Interviewer: The target is translation initiation factor IF-3 from Bacillota, possibly one domain of it, a protein that helps bacterial ribosomes begin translation. Target sequence: MRVIDDAGEMLGVMNTKDAQQLADEKNMDLVKVSPNAKPPVCKILDYGKFRYEEIQRLKEAKKNQKAVVIKEIRMSVRVEEHDINVKIKNCIKFLEQGNRVKVAIRFRGREMAYTEQGKDVLLNFAERVADLAVVEKSPKLEGRNMVMYLAPKKDK
The binder is a 65-residue minibinder. Starting sequence: SDYIIPVLLIARDEDGQLYVFEADIDDDPESDEEVRESIESFARYVREEGMTVLRLTIAYQRRPQ

This is the structural model for those sequences.
């Protein structure tokens, strides 16, 4: 990755480990500003300030913008009822805050044989929060992850 | 983990409306591959809504003390 410091100075091309170590030494964050570039372009800076400035740039250009926050909940296909209940409680909290929720099962190794069971786990999860949420995107296998999206209900 | 992984995605819909999507990769991923897969899934979600991704930023943000 190409690394640029908070003063705009090019520090060179290095691997992720070395870039992260350099950010840690400066008590700053490693931020991929061009993650799809070859090599990826990163900056070492305060992410909170960077985020604020990015959003402010859009506002200063007189552009209306809509903010969408997505919270992620991950589970194993072998998740037990107690663990599901903990995840449900967190999901309810996120939905009450107005967030959309990504619920995902990552299949590891031989667990790929149980994708139908994974779908059943996600559908059951959705049913248990159906009073608060609609299924925006039904469970869909994406590589080794089965992913579902929930959106808070509009009740007014 | 000592980090959270916020994702900031700026997109535009068919009507020109801008959206600022923010997501956290909540758990401690085991590898860069897991992070990449989560981000690709997030970008796919945005594109399936008919939106164009204008900008994508990923950070490894130190946890507040």
């Amino acid at each position: 990755m190409r690394v640029i410091d908070d003063a705009g100075e090019m520090l060179g091309v290095m691997n992720t480990k070395d870039a992260q170590q350099l950010a840690d030494e400066k008590n700053m964050d490693l931020v991929k500003v061009s993650p799809n570039a070859k090599p990826p372009v990163c900056k070492i800076l305060d992410y909170g300030k960077f985020r604020y400035e990015e959003i402010q740039r859009l506002k200063e250009a007189k552009k209306n913008q809509k903010a969408v926050v997505i919270k992620e909940i991950r589970m194993s296909v072998r998740v037990e009822e107690h663990d599901i209940n903990v995840k449900i409680k967190n999901c309810i909290k996120f939905l009450e805050q107005g967030n959309r929720v990504k619920v995902a099962i990552r299949f590891r190794g031989r667990e790929m044989a149980y994708t139908e069971q994974g779908k059943d786990v996600l559908l059951n999860f959705a049913e248990r929060v159906a009073d608060l949420a609609v299924v925006e995107k039904s469970p869909k296998l994406e590589g080794r992850n089965m992913v579902m999206y929930l959106a808070p209900k509009k009740d007014k | 983990s000592d980090y959270i992984i916020p994702v900031l995605l700026i997109a535009r819909d068919e009507d020109g409306q801008l959206y600022v999507f923010e997501a956290d990769i909540d758990d401690d991923p085991e590898s860069d591959e897991e992070v990449r897969e989560s981000i690709e899934s997030f970008a796919r979600y945005v594109r399936e809504e008919g939106m164009t991704v204008l900008r994508l930023t990923i950070a490894y943000q130190r946890r507040p003390q």
How does it sit?

Designer: Its strands lie against the target's, and its helix lies over a basic patch. In strand 2, the backbones of Leu18, Val20 and Glu22 pair with the target between Lys66 and Ile70. In strand 3, Ile58 and Tyr60 pair with the target's Lys32 and Leu30. Strand 1 lays Pro6 on the target's Tyr47 and Ile10 on its Leu58. The helix is rich in glutamate, which faces target arginines and lysines such as Arg74, Arg106, Arg108 and Lys137.

Interviewer: How firm is all this?

Designer: Structures and binding effects alike are computed here, not measured, so whether any of these designs really binds is unknown. Each step is compared with the incumbent, the best design so far, which at first is the starting design.

Interviewer: The first step is p.Glu48Met, near the end of the helix. What does Glu48 do?

Designer: It forms salt bridges with the target's Lys137 and Lys140. The substitution is predicted to leave binding about the same, so the incumbent stays. Met48 still rests against Lys137, and its long, nonpolar chain may partly make up for the lost charge.

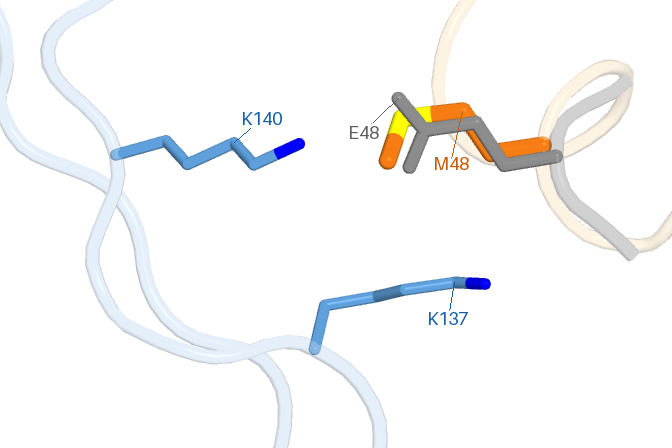
p.Glu48Met in close-up, with the old side chain gray, the new one orange, and the target's Lys137 and Lys140 blue. Only one of the repeated predictions is pictured each time, with dashes for its possible hydrogen bonds; the text counts only contacts that most of the models share.

Interviewer: Next come p.Ile10Tyr + p.Tyr19Asp, in strands 1 and 2.

Designer: Ile10 packs against the target's Leu58, and Tyr19 lies on its Lys66. Together the substitutions are predicted to weaken binding, and the incumbent is kept. Tyr10 now hydrogen-bonds to the target's Glu54, while Asp19 only grazes Gln65 and Lys66. The likely cost is lost nonpolar and aromatic contact, though the pair can't be split into separate effects.

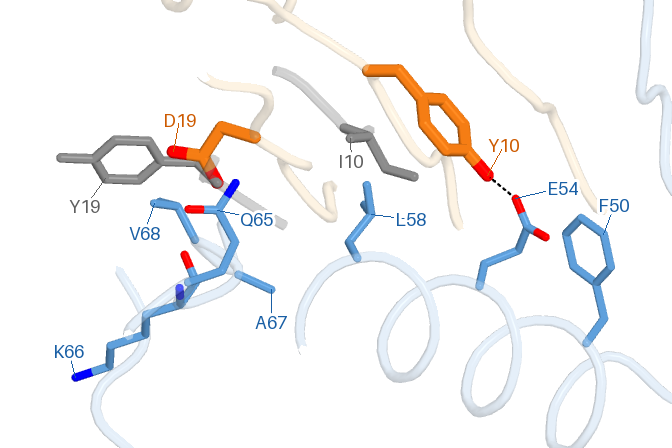
p.Ile10Tyr and p.Tyr19Asp, shown with target residues including Glu54, Leu58, Gln65 and Lys66.

Interviewer: Then p.Asp27Arg + p.Tyr60Phe, one in a loop and one in strand 3?

Designer: Asp27 has no steady contact with the target. Tyr60 pairs with the target's Leu30, backbone to backbone. Binding is predicted to stay about level, and the incumbent doesn't change. Arg27 finds no steady partner either, and Phe60 keeps the same pairing. That pairing doesn't depend on the tyrosine's hydroxyl, which probably explains why its loss costs little.

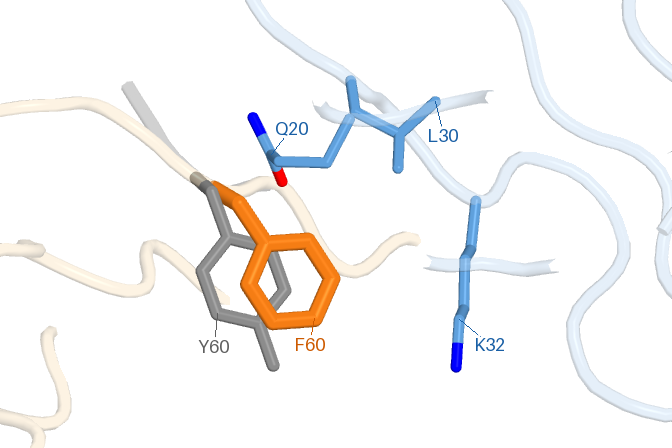
p.Tyr60Phe beside the target's Gln20, Leu30 and Lys32.

Interviewer: The next substitution is p.Gln61Tyr, also in strand 3.

Designer: Gln61 packs on the target's Asp29 and Tyr47. Replacing it with tyrosine is predicted to weaken binding, so the incumbent remains. Tyr61 keeps Asp29 but loses Tyr47, and nearby Arg62 loses its backbone hydrogen bond to Asp29. The bulky ring perhaps fits this edge less well than the slimmer glutamine.

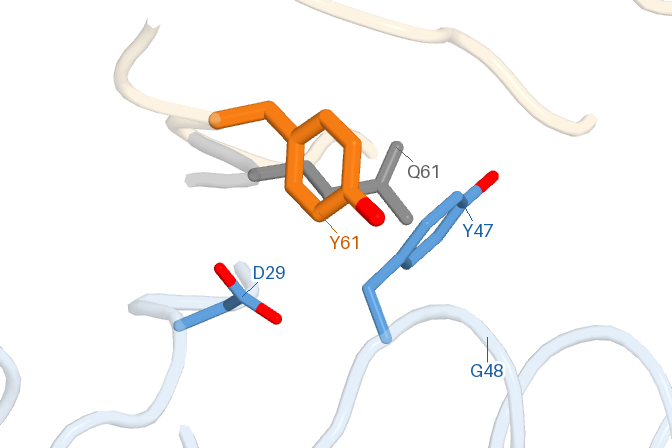
p.Gln61Tyr near the target's Asp29, Tyr47 and Gly48.

Interviewer: What about p.Asp24Gln, in strand 2?

Designer: Asp24 makes only marginal contact with the target's Ile70, Lys71 and Glu72. No clear change in binding is predicted, and the incumbent stands. Gln24 grazes Ile70 and Glu72 just as lightly. A side chain so little engaged probably has little to lose when its charge goes.

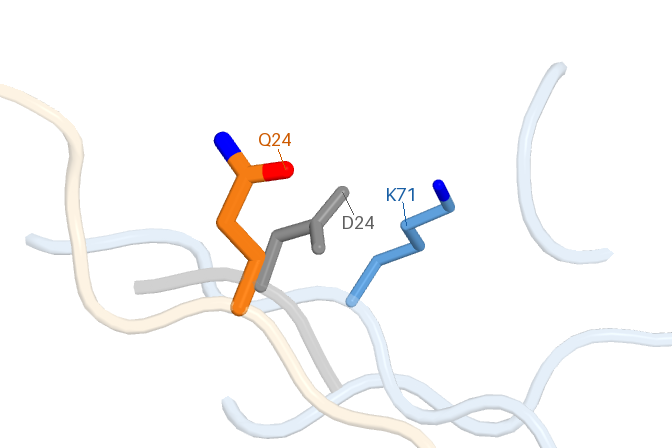
p.Asp24Gln with the target's Lys71.

Interviewer: Now p.Thr57Val + p.Gln61Arg, both in strand 3.

Designer: Thr57 packs on the target's Phe50, and Gln61 on Asp29 and Tyr47. This pair is predicted to strengthen binding and becomes the new incumbent. Val57 stays on Phe50. Arg61 keeps both of the old contacts and adds salt bridges to the target's Asp29 and Asp46. Positive charge beside those acids is a plausible source of the gain, but this step alone can't separate it from Val57.

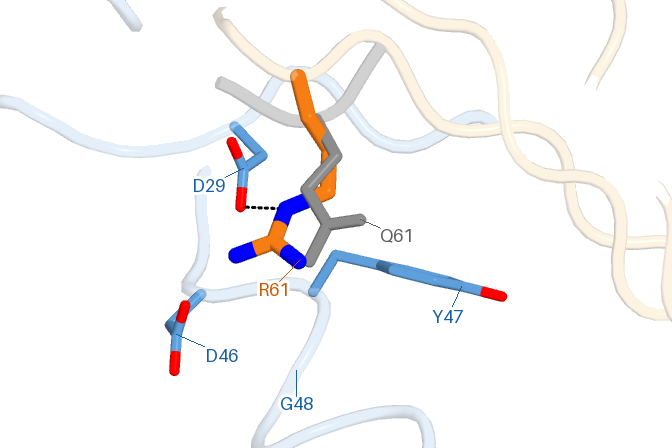
p.Gln61Arg with the target's Asp29, Asp46, Tyr47 and Gly48.

Interviewer: With Val57 and Arg61 carried forward, the next step is p.Glu34Asp, in the helix.

Designer: Glu34 packs on the target's Arg106 and forms salt bridges with Arg106 and Arg108. Shortening it is predicted to make no clear difference, so the incumbent holds. Asp34 bridges Arg106 and Arg144 instead. The negative charge survives, and in this arginine-rich patch that may matter more than side-chain length.

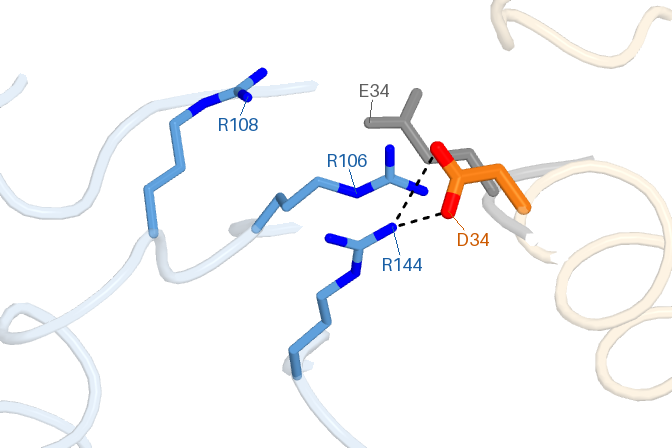
p.Glu34Asp among the target's Arg106, Arg108 and Arg144.

Interviewer: Then p.Leu8Met + p.Arg61Gln, in strands 1 and 3?

Designer: Leu8 hardly meets the target's Tyr47 and Glu54, while Arg61 has its contacts with Tyr47, Asp29 and Asp46. The combined change is predicted to leave binding about where it was, and neither substitution is carried forward. Met8 packs on Glu54. Gln61 keeps Asp29 and Tyr47 but loses the salt bridges. A gain at one position may be hiding a loss at the other, but this step can't show it.

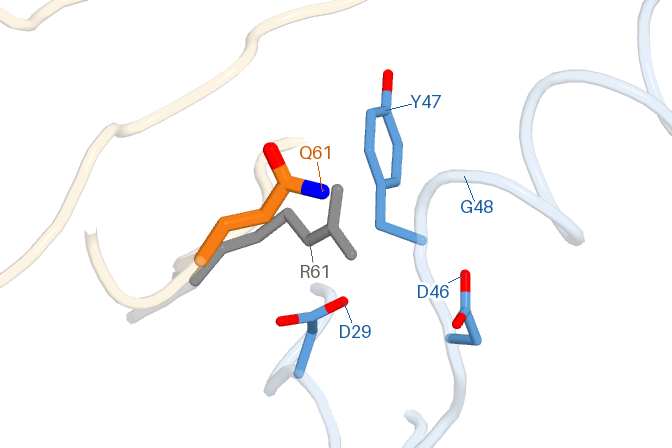
p.Arg61Gln near the target's Asp29, Asp46, Tyr47 and Gly48.

Interviewer: Next are p.Tyr19Glu + p.Val20Met, neighbors in strand 2.

Designer: Tyr19 packs on the target's Lys66. Val20 packs on Gln65 and pairs through its backbone with Lys66 and Val68. A large loss follows: the pair is predicted to weaken binding far more than any step so far, and the incumbent stays. Glu19 hydrogen-bonds to Gln65, and Met20 reaches Ile55, Leu58 and Ala67. However, Val20's pairing with Lys66 is gone, and so is Leu18's. That lost pairing may contribute, though the new contacts alone wouldn't suggest so large a drop.

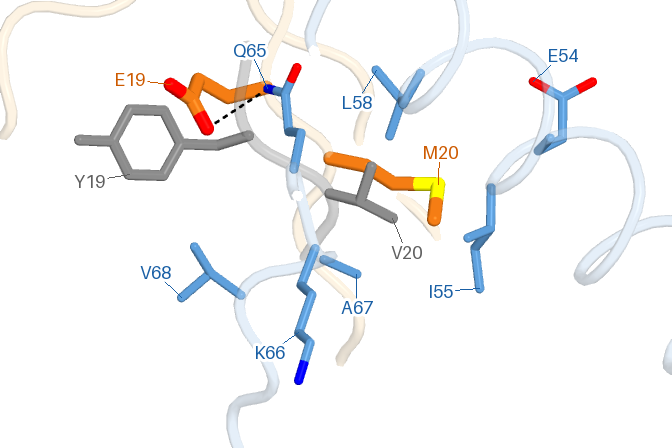
p.Tyr19Glu and p.Val20Met, with target residues including Ile55, Leu58, Gln65 and Val68.

Interviewer: What of p.Glu48Val + p.Tyr60Arg, in the helix and strand 3?

Designer: Glu48 has its salt bridges to the target's Lys137 and Lys140, and Tyr60 its backbone pairing with Leu30. Binding is predicted to be much the same, and the incumbent is unchanged. Val48 scarcely reaches Lys137, while Arg60 keeps the pairing and packs on the target's Gln20. Since that pairing runs through the backbone, position 60 can probably accept quite different side chains.

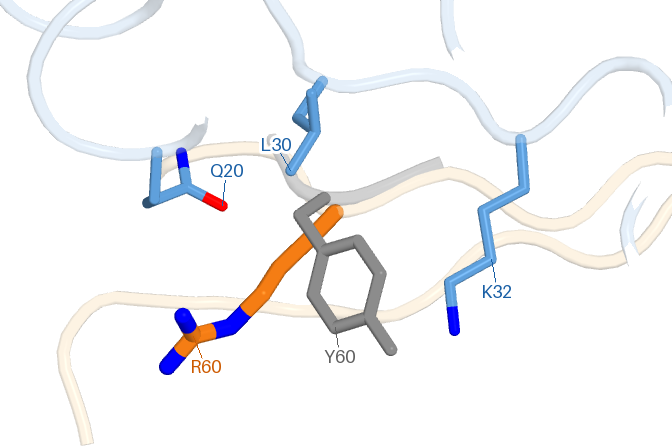
p.Tyr60Arg with the target's Gln20, Leu30 and Lys32.

Interviewer: The next step returns to the helix, with p.Arg44Asn + p.Glu49Asp.

Designer: Arg44 forms a salt bridge with the target's Glu142. Glu49 forms one with Lys137, despite sitting close to the like-charged Glu136. Again the prediction is no clear change, and the incumbent stays. Asn44 has no steady contact, whereas Asp49 keeps its predecessor's surroundings. The preserved charge at 49 fits that result, while Arg44's salt bridge seems to add little.

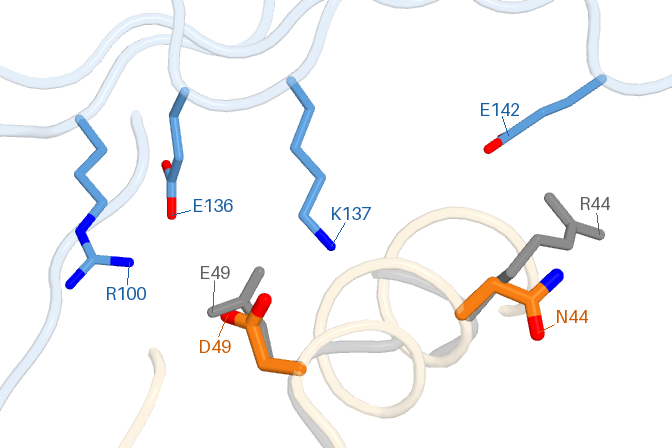
p.Arg44Asn and p.Glu49Asp near the target's Arg100, Glu136, Lys137 and Glu142.

Interviewer: And p.Tyr45Gln, in the same helix?

Designer: Tyr45 packs on the target's Ile70, Glu136, Lys137 and Tyr149, and hydrogen-bonds to Arg100 and Glu136. Losing it is predicted to weaken binding, so the incumbent is retained. Gln45 is left with a hydrogen bond to the target's Lys102, and the whole modelled pose shifts. Glutamine has no aromatic ring to cover that broad surface, which is the likely reason.

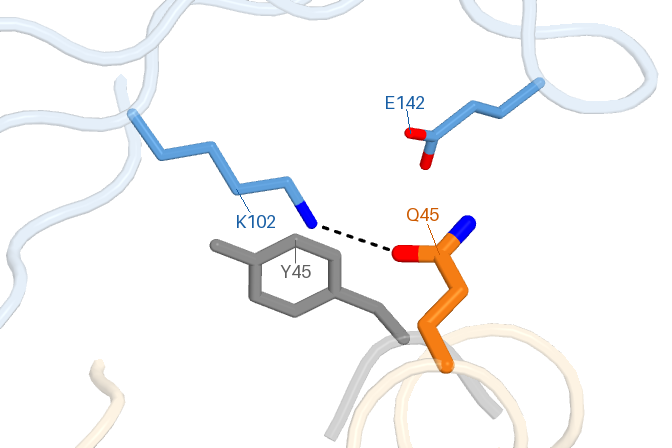
p.Tyr45Gln with the target's Lys102 and Glu142, the old binder laid onto the new pose.

Interviewer: Now p.Leu8Met by itself, with Arg61 left in place.

Designer: Leu8 barely meets the target's Tyr47 and Glu54. On its own, the substitution is predicted to strengthen binding by a large margin, and it becomes the new incumbent. Met8 packs on the target's Arg51. Strand 2 also takes up a new alignment: Leu18 now pairs with the target's Val68 instead of Lys66, and Arg12 gains a salt bridge to Glu60. Methionine's longer, flexible chain may favor this arrangement, but the contacts don't prove it. The earlier design with Met8 and Gln61 shows no such gain, which suggests that Arg61 matters here.

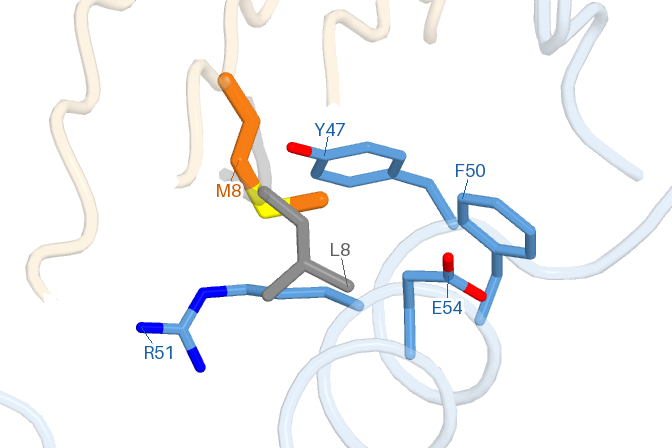
p.Leu8Met near the target's Tyr47, Phe50, Arg51 and Glu54.

Interviewer: With Met8 now in the incumbent, what does p.Val57Thr do in strand 3?

Designer: It restores the starting residue. Val57 packs on the target's Phe50. The swap is predicted to leave binding about the same, so Val57 stays. Thr57 packs on Phe50 too. The two side chains are similar in size, which probably makes them interchangeable here. This also hints that Val57 isn't the main source of the earlier gain it shared with Arg61, although the background has changed.

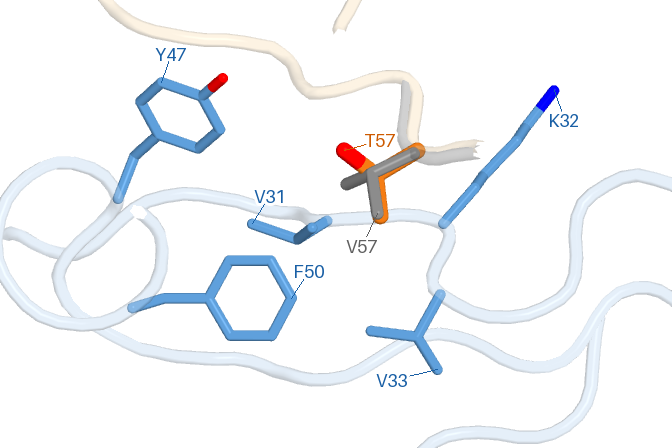
p.Val57Thr with target residues including Val33, Tyr47 and Phe50.

Interviewer: Then p.Pro6Arg + p.Val20Ile, in strands 1 and 2.

Designer: Pro6 packs on the target's Tyr47. Val20 packs on Ile55 and pairs with Val68 and Ile70. The two together are predicted to weaken binding severely, and the incumbent is kept. Arg6 still packs on Tyr47, but Ile20 moves to Leu58 and Gln65, and strand 2 returns to its earlier alignment. The salt bridge from Arg12 to the target's Glu60 disappears as well. Ile20's extra bulk may disturb the strand, but Arg6 can't be ruled out.

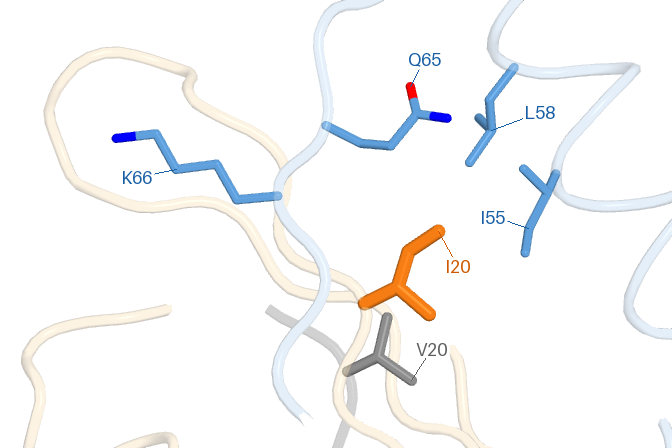
p.Val20Ile near the target's Ile55, Leu58, Gln65 and Lys66, the old binder laid onto the new pose.

Interviewer: What about p.Ile58Thr, in strand 3?

Designer: Ile58 pairs with the target's Lys32 through the backbone and also packs on it. Here too a large loss appears: threonine is predicted to weaken binding greatly, so Ile58 remains. Thr58 keeps both contacts, so its own position doesn't explain the result. Elsewhere, Arg12 loses its salt bridge to the target's Glu60, and Gln17 goes back to an earlier contact with the backbone of Asn64. A smaller, more polar side chain may support the strands less well.

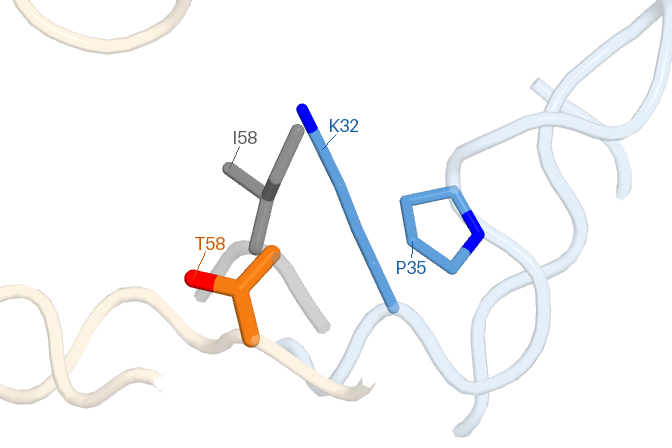
p.Ile58Thr with the target's Lys32 and Pro35.

Interviewer: And p.Leu18Met, in strand 2?

Designer: Leu18 packs on the target's Leu58, Lys59, Gln65 and Ala67, and its backbone bonds to Gln65 and Val68. Methionine is predicted to weaken binding by a wide margin, and the incumbent stands. Met18 packs on Lys63 and Gln65 and pairs with Lys66, as in the earlier alignment. Leucine's compact, branched shape probably suits the pocket around Leu58 and Ala67 better.

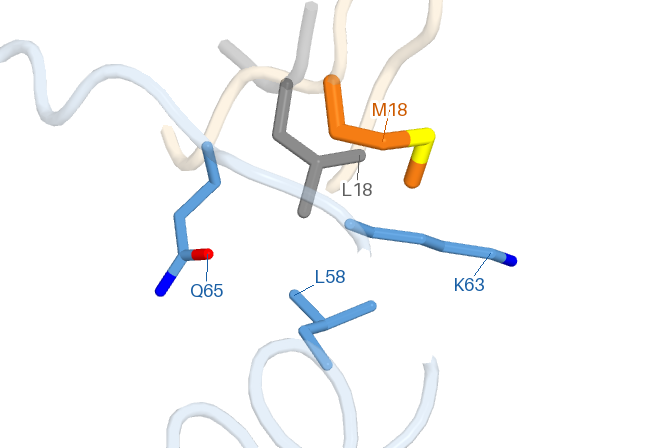
p.Leu18Met near the target's Leu58, Lys63 and Gln65, the old binder laid onto the new pose.

Interviewer: Which design is best overall?

Designer: The one carrying p.Leu8Met + p.Thr57Val + p.Gln61Arg. It is predicted to bind far more strongly than the starting design, and its interface is modelled with confidence. Final sequence: SDYIIPVMLIARDEDGQLYVFEADIDDDPESDEEVRESIESFARYVREEGMTVLRLVIAYRRRPQ

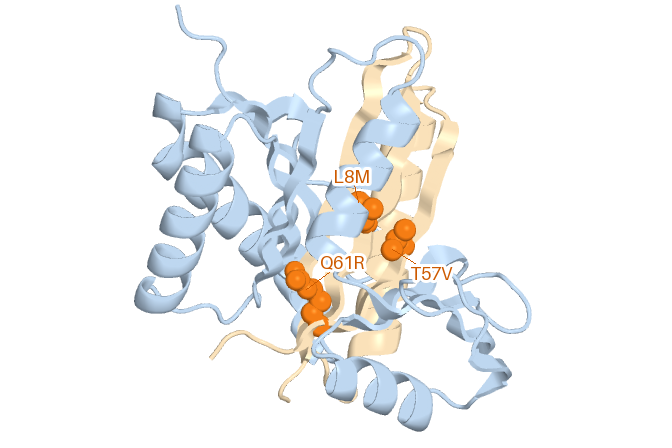
The whole final complex, with the target pale blue, the binder pale orange, and the side chains that differ from the start as orange spheres.

Interviewer: So what does this target want from a binder?

Designer: The predictions favor a well-aligned pair of edge strands first. In strand 2, they favor Leu18 against the target's Leu58 and Ala67, with Val20 beside Ile55. Methionine at 18 is costly, and both changes tried at 20 come with large losses, though each has a partner. Tyr19 and Ile10 also look worth keeping, with the same caution. In strand 3, Ile58 is preferred over threonine.

At position 61, a positive side chain suits the target's Asp29 and Asp46, while tyrosine is unfavorable. Met8 looks valuable in combination with Arg61, but not with Gln61. On the helix, Tyr45 is the aromatic anchor, and acidic residues suit the arginines and lysines around it. Aspartate can replace glutamate at 34, and apparently at 49.

Other positions look forgiving. Glu48 tolerates nonpolar replacements, Tyr60 accepts phenylalanine or arginine, and position 57 takes valine or threonine. What the predictions advise against is disturbing the strand core to gain a contact or two: several substitutions there keep or add local contacts and still come out far weaker.